# Designing a minibinder against L-dopachrome isomerase

The binder covers two helices of L-dopachrome isomerase and the loops beside them, a surface where nonpolar side chains lie among acidic and basic ones. It is an 89-residue minibinder that meets this surface mainly through its second helix and second strand. All structures and outcomes here are computed predictions, and none has been measured in the laboratory.

Target sequence: MPLIVINTNIQKSLIPEGFLKGFTKVYSEAVGREEKAINCSLFSGVEMIKNGTDDPACVITIQHTISQDTDGRRATNKILLDYMQTQLKLTDDIMTRFNVVFLTPGRDEIGTSTGLLCDKK

Starting binder sequence: MSEEELAKHIEKEKRKALEKAGDKKEITLKIYLGKNFDIEKMIAALRTWKAIKAALREKGFSSVEFERILRDKEGNVYLVIEARRKKNN

Backbone model:
């Protein structure tokens, strides 16, 4: 059950329709999980300071109980940032202010309405 | 590109990758994906990379890196892969 949060100071008016659906599709292919299993939230227009400035920036936090190997994380990072750059029409310089954070919580670290994720089969 | 056409393309590019690899310690692959960058090219790149990664790892490559997706001035789209074997002993 991937849980993804996208935080950016880029304004919602600059984010094209279907952005999250396309993001989810690319991530699904990168990690081999069904789109139905992927949960993604976009927080646009938030206040951000990165390297001392409020220029455009983004932090993508990916929480997935199954980790990729290094080549997999590199591929996922590159394809997601390429998707972001293309969709948001950003320069290479601005893309240096984008980061993907890969976290691998245990199944006992994710709560559900009925208990913990580890209680499911 | 249909799923069937993509599968055939991937098999062809796997064979080409294995031929180029030979006994080399490092290779760079530039794999044509078609014209006009879009989400379908991103998906094709990932599927092609996964297939080539599996094939090259079977031949002893320890790293098969998805380096980038290139776009040239004419709108051609390429997947770039960098692959490396273990160091000499």

Each variant is made from the best design so far, called the parent, and compared with it. Replacements always refer to binder positions.

## The second helix and the target's acidic residues

K53Y/R71M replaces binder Lys53, in the helix, and Arg71, in the strand, which form salt bridges with target Asp69 and Asp82 respectively. Is this variant predicted to be a stronger binder?

No, it is predicted to be weaker. Tyr53 hydrogen-bonds to target Asp69 and rests against Asp71, while Met71 finds no lasting contact. Giving up the charge pairs probably costs more than the tyrosine returns.

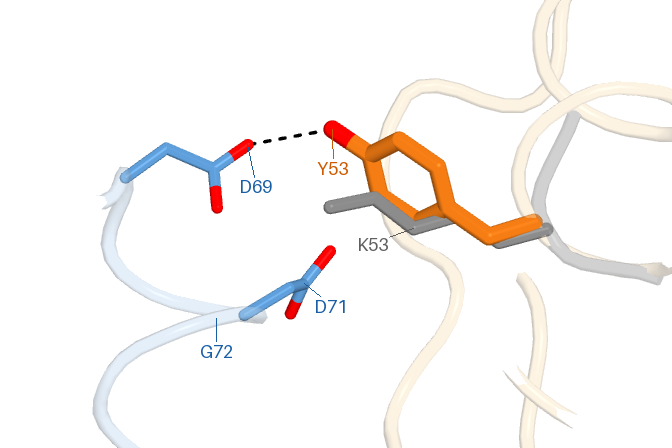
K53Y is shown with the old side chain in gray, the new one in orange, and target Asp69, Asp71 and Gly72 in blue. Here and below, any dashes link polar atoms that lie close in one sampled model; the text counts only contacts that most of the models share.

K50V replaces a helix lysine that forms a salt bridge with target Glu29 and a hydrogen bond to its backbone. Is it likely to harm binding?

Yes, it is likely harmful. Val50 makes no steady contact, and binder Arg47 stops packing against target Glu29. Valine apparently lacks the reach and charge to hold this edge of the site.

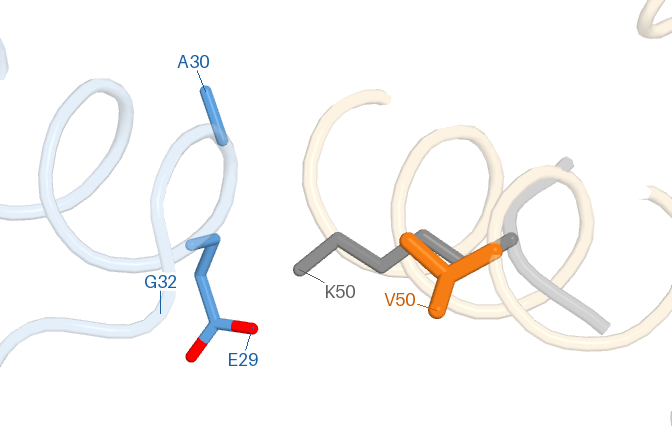
K50V is shown beside target Glu29, Ala30 and Gly32.

W49L/R57K changes the helix at Trp49, which covers target Asp71, Gly72 and Ala75, and at Arg57, which pairs with target Asp69 and Asp71. Is this variant predicted to be the better binder?

No, it is predicted to be far worse. It cannot be placed reliably on the target. Losing a broad aromatic surface may matter, though the two replacements cannot be separated.

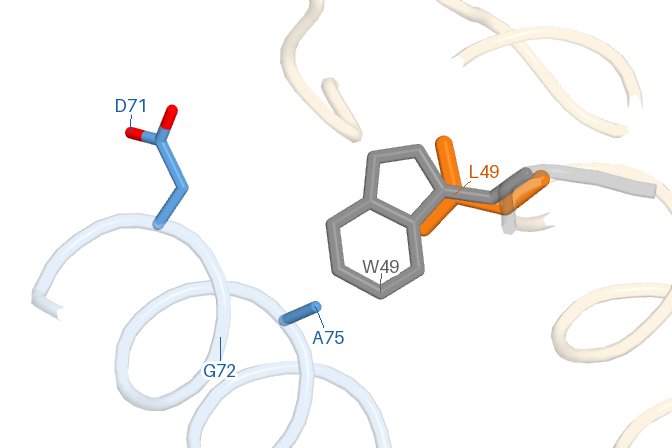
W49L is shown with target Asp71, Gly72 and Ala75.

## The face formed by helix and strand

I43L/E65M replaces helix residue Ile43, which lies against target Lys25 and Glu29, and strand residue Glu65, which touches target Arg74 and forms a salt bridge with Lys78. Is the variant expected to bind more strongly?

Yes, it is predicted to be stronger, and it becomes the parent. Leu43 keeps the same partners, and Met65 retains only target Arg74. Binder Phe66 gains contact with target Lys78, while binder Ile69 loosens from target Ile79 and binder Arg71 loses its salt bridge. These mixed changes do not readily explain the gain.

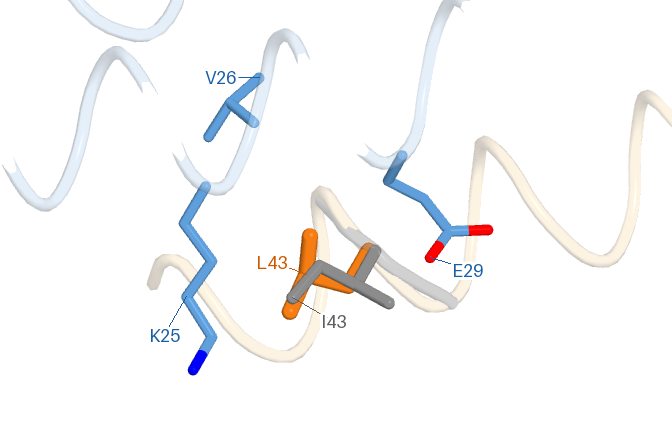
I43L is shown next to target Lys25, Val26 and Glu29.

M42K/F66N replaces helix residue Met42, nestled against target Ile79 and Tyr83, and strand residue Phe66, which contacts target Ala75 and Lys78. Is this likely to hurt binding?

Yes, the predicted harm is large, and no dependable bound arrangement emerges. Both replacements put polar groups against largely nonpolar surface, where shedding their water would probably be costly.

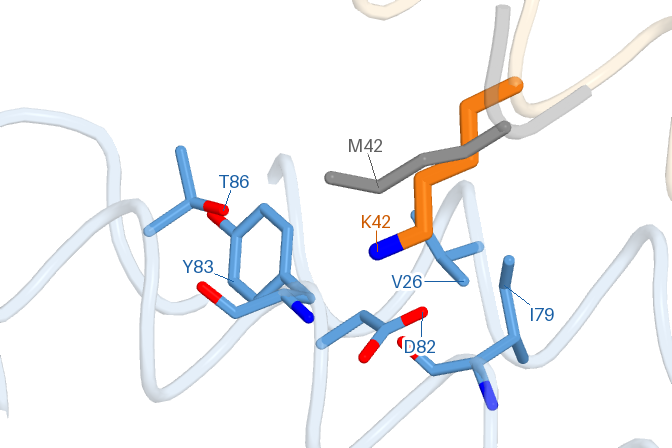
M42K is overlaid on the parent's pose, among target Val26, Ile79, Asp82, Tyr83 and Thr86.

L43K/R57V/I69E alters binder Leu43, which contacts target Lys25 and Glu29, binder Arg57, now only grazing target Asp69, and binder Ile69, just brushing target Ile79 and Asp82. Is this predicted to be the better binder?

No, it is predicted to be much worse, and its position on the target is uncertain. In the parent's arrangement, Lys43 would be near target Lys25 and Glu69 near target Asp82, so repulsion between like charges may contribute.

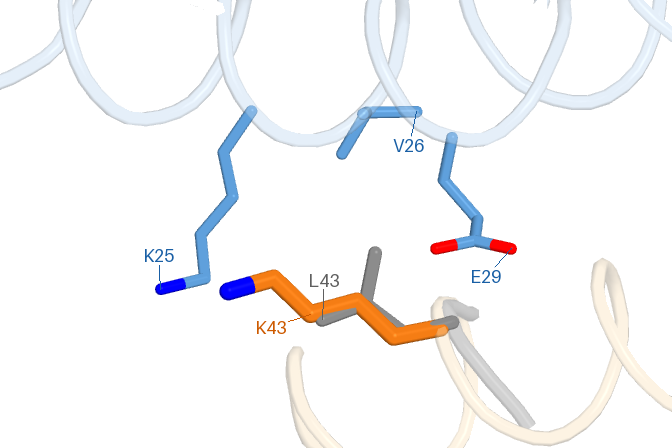
L43K is laid onto the parent's pose, beside target Lys25, Val26 and Glu29.

R57K/S63Y/V64H changes binder Arg57, at the fringe of target Asp69, along with strand residues Ser63 and Val64. Both of these hydrogen-bond to target Asp71, the valine through its backbone. Is the variant modelled as a stronger binder?

No, it is modelled as far weaker, with no trustworthy placement. Two bulky rings might keep the strand from approaching target Asp71 closely.

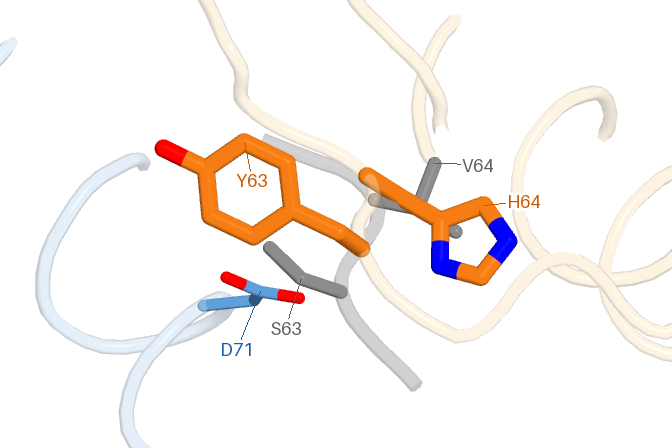
S63Y and V64H are shown with target Asp71.

M42Y/L43N/W49Q changes three helix residues. Met42 touches target Ile79 and Tyr83, Leu43 touches target Lys25 and Glu29, and Trp49 covers target Asp71, Gly72 and Ala75. Is the combination likely to be harmful to binding?

Yes, it is likely very harmful. The complex is too uncertain to yield contacts, but making so much of the helix face more polar plausibly undermines its packing.

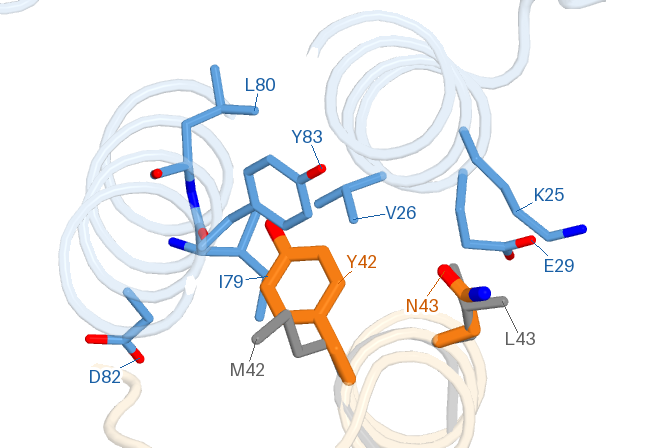
M42Y and L43N are overlaid on the parent's pose, near target Lys25, Val26, Glu29, Ile79 and Tyr83.

## The loop, the helix and the edge of the strand

F37Y adds a hydroxyl to a binder loop phenylalanine that leans on target Thr86. Is this variant predicted to be the better binder?

Yes, it is predicted to be better, and Tyr37 is carried forward. It packs against target Asp82 and hydrogen-bonds to it, while binder Met42 extends its contacts to target Asp82 and Thr86. The hydroxyl probably helps by giving the carboxylate a partner without sacrificing the ring.

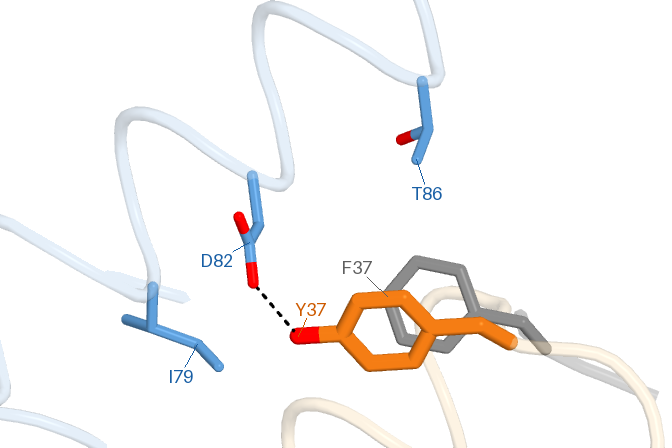
F37Y is shown with target Ile79, Asp82 and Thr86.

K59E/M65E reverses the charge of helix residue Lys59, which has no regular target partner, and restores glutamate in place of Met65, which rests on target Arg74. Is the variant expected to be a stronger binder?

No, it is expected to bind about as well, so the parent stays. Glu59 makes no steady contact, and Glu65 still lies against target Arg74. This suggests that either long side chain can serve at position 65.

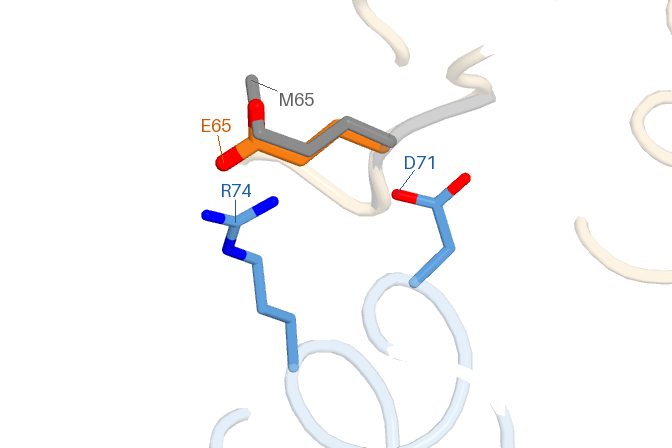
M65E is shown beside target Asp71 and Arg74.

M42F replaces the helix methionine that now fits among target Ile79, Asp82, Tyr83 and Thr86. Is it likely to damage binding?

Yes, the predicted damage is large, leaving no reliable binding geometry. Phenylalanine is also nonpolar, so shape is the likely problem: methionine can bend into a space that may not admit a rigid ring.

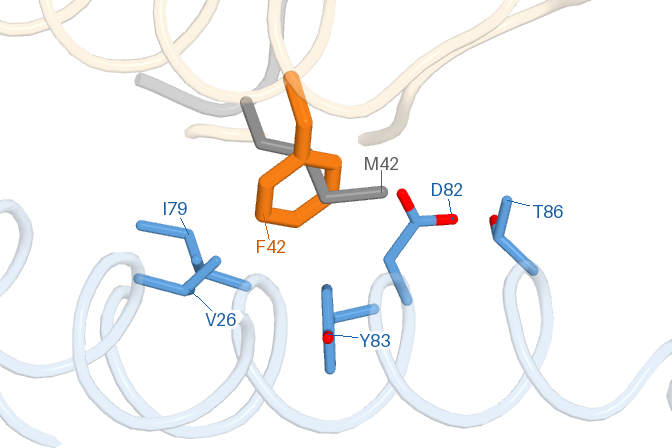
M42F is shown among target Val26, Ile79, Asp82, Tyr83 and Thr86.

V64Y/E67N changes the strand at Val64, whose backbone hydrogen-bonds to target Asp71, and at Glu67, which only skims target Lys78. Is this predicted to be the better binder?

No, it is predicted to be far worse. Asn67 reaches target Ala75, but Tyr64 loses the backbone bond. Binder Met65 also parts from target Arg74, and binder Phe66 from target Ala75 and Lys78, which suggests that the strand has shifted out of place.

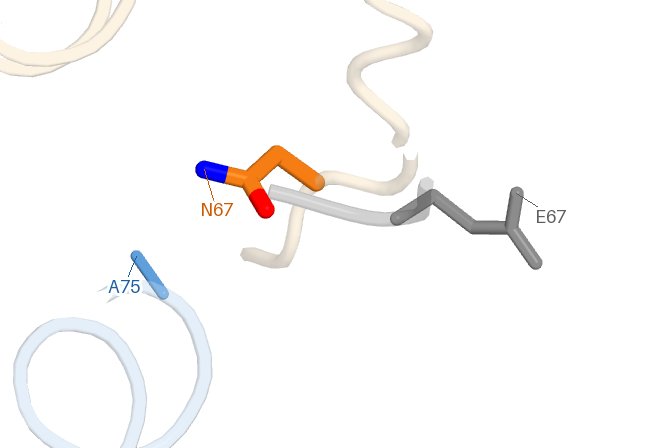
E67N is shown next to target Ala75.

## The surfaces around target Ala75 and Glu29

W49H/F66W changes two binder aromatics: Trp49, over target Asp71, Gly72 and Ala75, and Phe66, against target Ala75 and Lys78. Is the variant computed to be a stronger binder?

No, it is computed to be much weaker and has no well-defined position on the target. Histidine may cover too little surface, or tryptophan may crowd position 66, but neither effect is isolated.

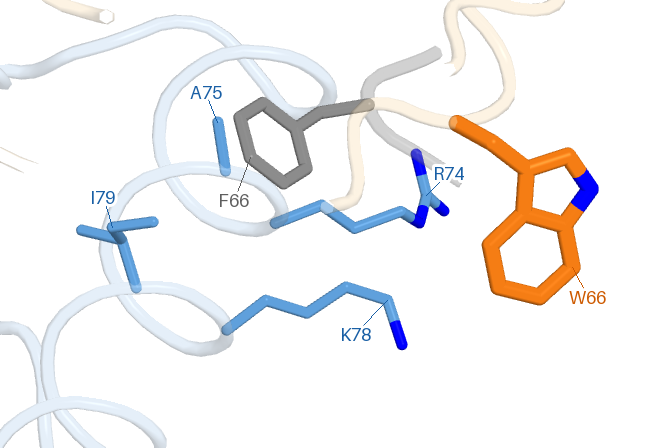
F66W is laid onto the parent's pose, with target Arg74, Ala75, Lys78 and Ile79.

K50N/V64R/M65H replaces binder Lys50, which grips the side chain and backbone of target Glu29, binder Val64, backbone-bonded to target Asp71, and binder Met65, which touches target Arg74. Is this likely to harm binding?

Yes, it is likely very harmful, and no credible complex is found. Losing Lys50 was unfavorable alone and probably contributes again, perhaps compounded by the strand replacements.

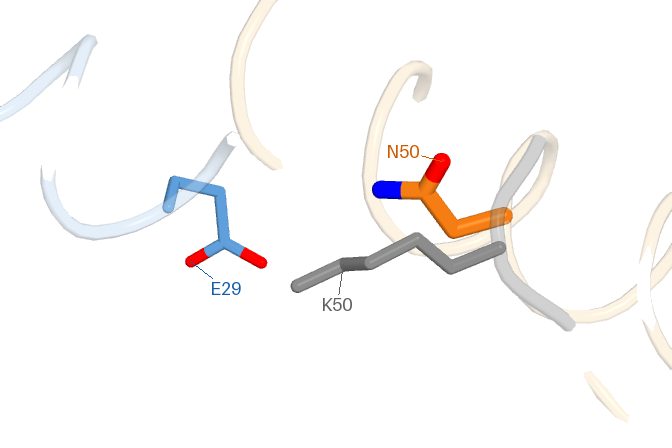
K50N is overlaid on the parent's pose, beside target Glu29.

Y37M/R47H/M65D replaces loop residue Tyr37, hydrogen-bonded to target Asp82, helix residue Arg47, lying along target Glu29, and strand residue Met65, against target Arg74. Is this variant predicted to be the better binder?

No, it is predicted to be far worse, despite several new contacts. His47 hydrogen-bonds to target Glu29, and binder Lys53, Glu67 and Ile69 gain contacts with target Asp71, Lys78 and Ile79 respectively. Asp65 forms a salt bridge with target Arg74 but sits close to the like charge of target Asp71, while Met37 hardly reaches target Asp82 and Thr86. That repulsion and the lost tyrosine bond may outweigh the gains.

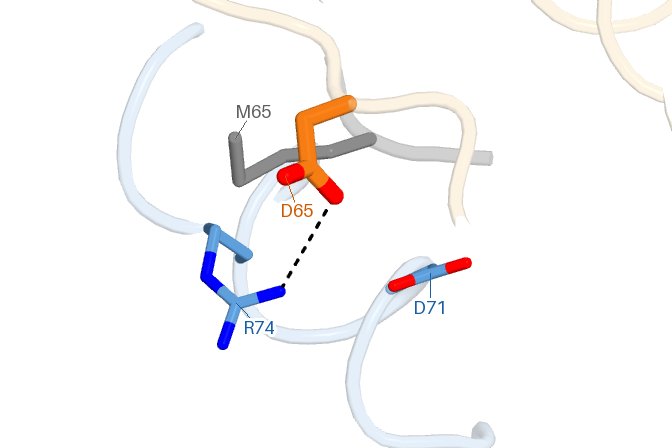
M65D is shown with target Asp71 and Arg74.

R47K/W49Y/F66I replaces binder Arg47, against target Glu29, binder Trp49, over target Asp71, Gly72 and Ala75, and binder Phe66, on target Ala75 and Lys78. Is the variant expected to be a stronger binder?

Yes, it is predicted to be stronger, and all three replacements pass into the parent. Lys47 stays against target Glu29. Tyr49 keeps target Ala75 and hydrogen-bonds to the backbone of target Asp71, while Ile66 meets target Ala75 and Ile79. Binder Leu43 and Leu46 gain packing with target Val26, and binder Lys50 with target Glu29, although binder Met65 leaves target Arg74. The smaller side chains may together let the helix settle more snugly.

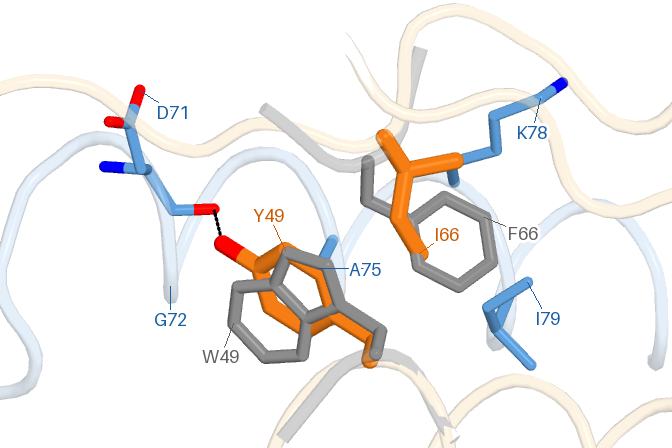
W49Y and F66I are shown with target Asp71, Gly72, Ala75, Lys78 and Ile79.

K47E/K53G/V64A replaces binder Lys47, beside target Glu29, binder Lys53, salt-bridged to target Asp69, and binder Val64, backbone-bonded to target Asp71. Is it likely to be harmful to binding?

Yes, a large loss is predicted, with no clear bound arrangement. Glu47 could repel target Glu29, and glycine at position 53 removes a charge partner and may destabilize the helix.

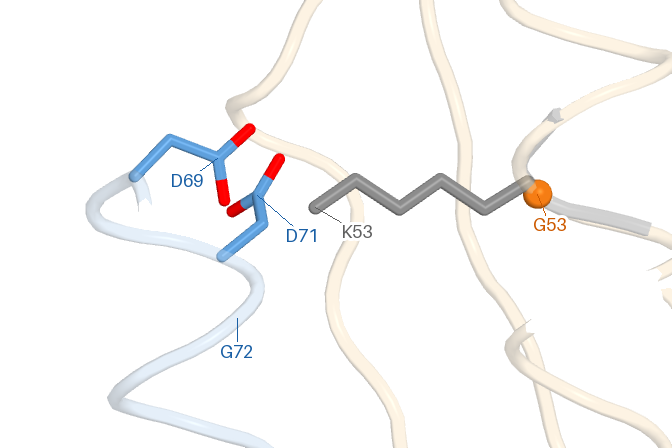
K53G is laid onto the parent's pose, near target Asp69, Asp71 and Gly72.

L46I replaces a central helix leucine that touches target Val26, Glu29, Ala30 and Ile79. Is this variant predicted to be the better binder?

No, it is predicted to be worse. Ile46 loses target Val26 while keeping the other partners, and binder Lys50 no longer packs against target Glu29. Branching closer to the backbone seems to fit less well between the target's helices.

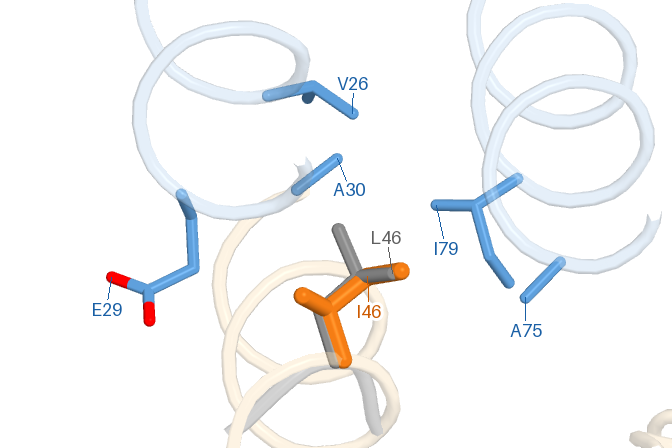
L46I is shown among target Val26, Glu29, Ala30, Ala75 and Ile79.

## The interface as a whole

The best design overall carries F37Y/I43L/R47K/W49Y/E65M/F66I. It is predicted to bind far better than the starting design, and its interface is modelled with confidence.

Final binder sequence: MSEEELAKHIEKEKRKALEKAGDKKEITLKIYLGKNYDIEKMLAALKTYKAIKAALREKGFSSVMIERILRDKEGNVYLVIEARRKKNN

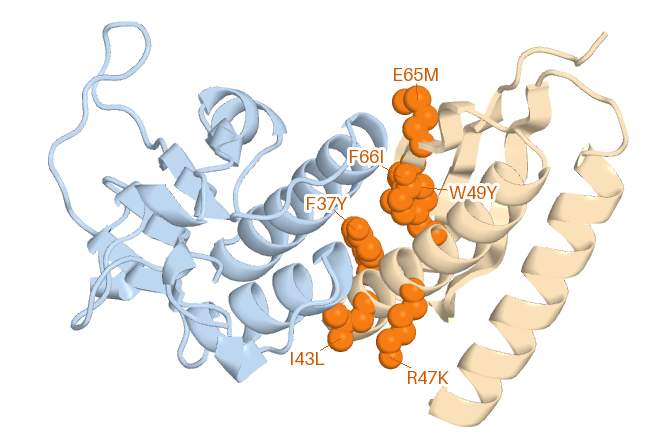
The final complex is shown with the target in pale blue, the binder in pale orange, and side chains that differ from the start as orange spheres.

The predictions favor a nonpolar helix face, made of binder Ile39, Met42, Leu43 and Leu46, over the target patch containing Val26, Ala30, Ile79 and Tyr83. Single replacements show a preference for flexible methionine over phenylalanine at binder position 42, and for leucine over isoleucine at 46.

Around that core, they favor hydrogen-bond donors and positive charges facing the target's acidic residues. The clearest cases are binder Tyr37 at target Asp82 and binder Lys50 at target Glu29. Binder Lys53 at target Asp69, and binder Tyr49 and Ile66 over target Ala75, are supported only by combined replacements. The strand appears best kept close to target Asp71 through binder Ser63 and the backbone of Val64, while position 65 seems to accept methionine or glutamate.

The predictions argue against polar groups in the core, bulky residues at binder positions 63 and 64, and acidic side chains close to the target's own, though these warnings all come from variants with several replacements. Even a conservative replacement needs checking for shape, and new contacts alone do not ensure better predicted binding.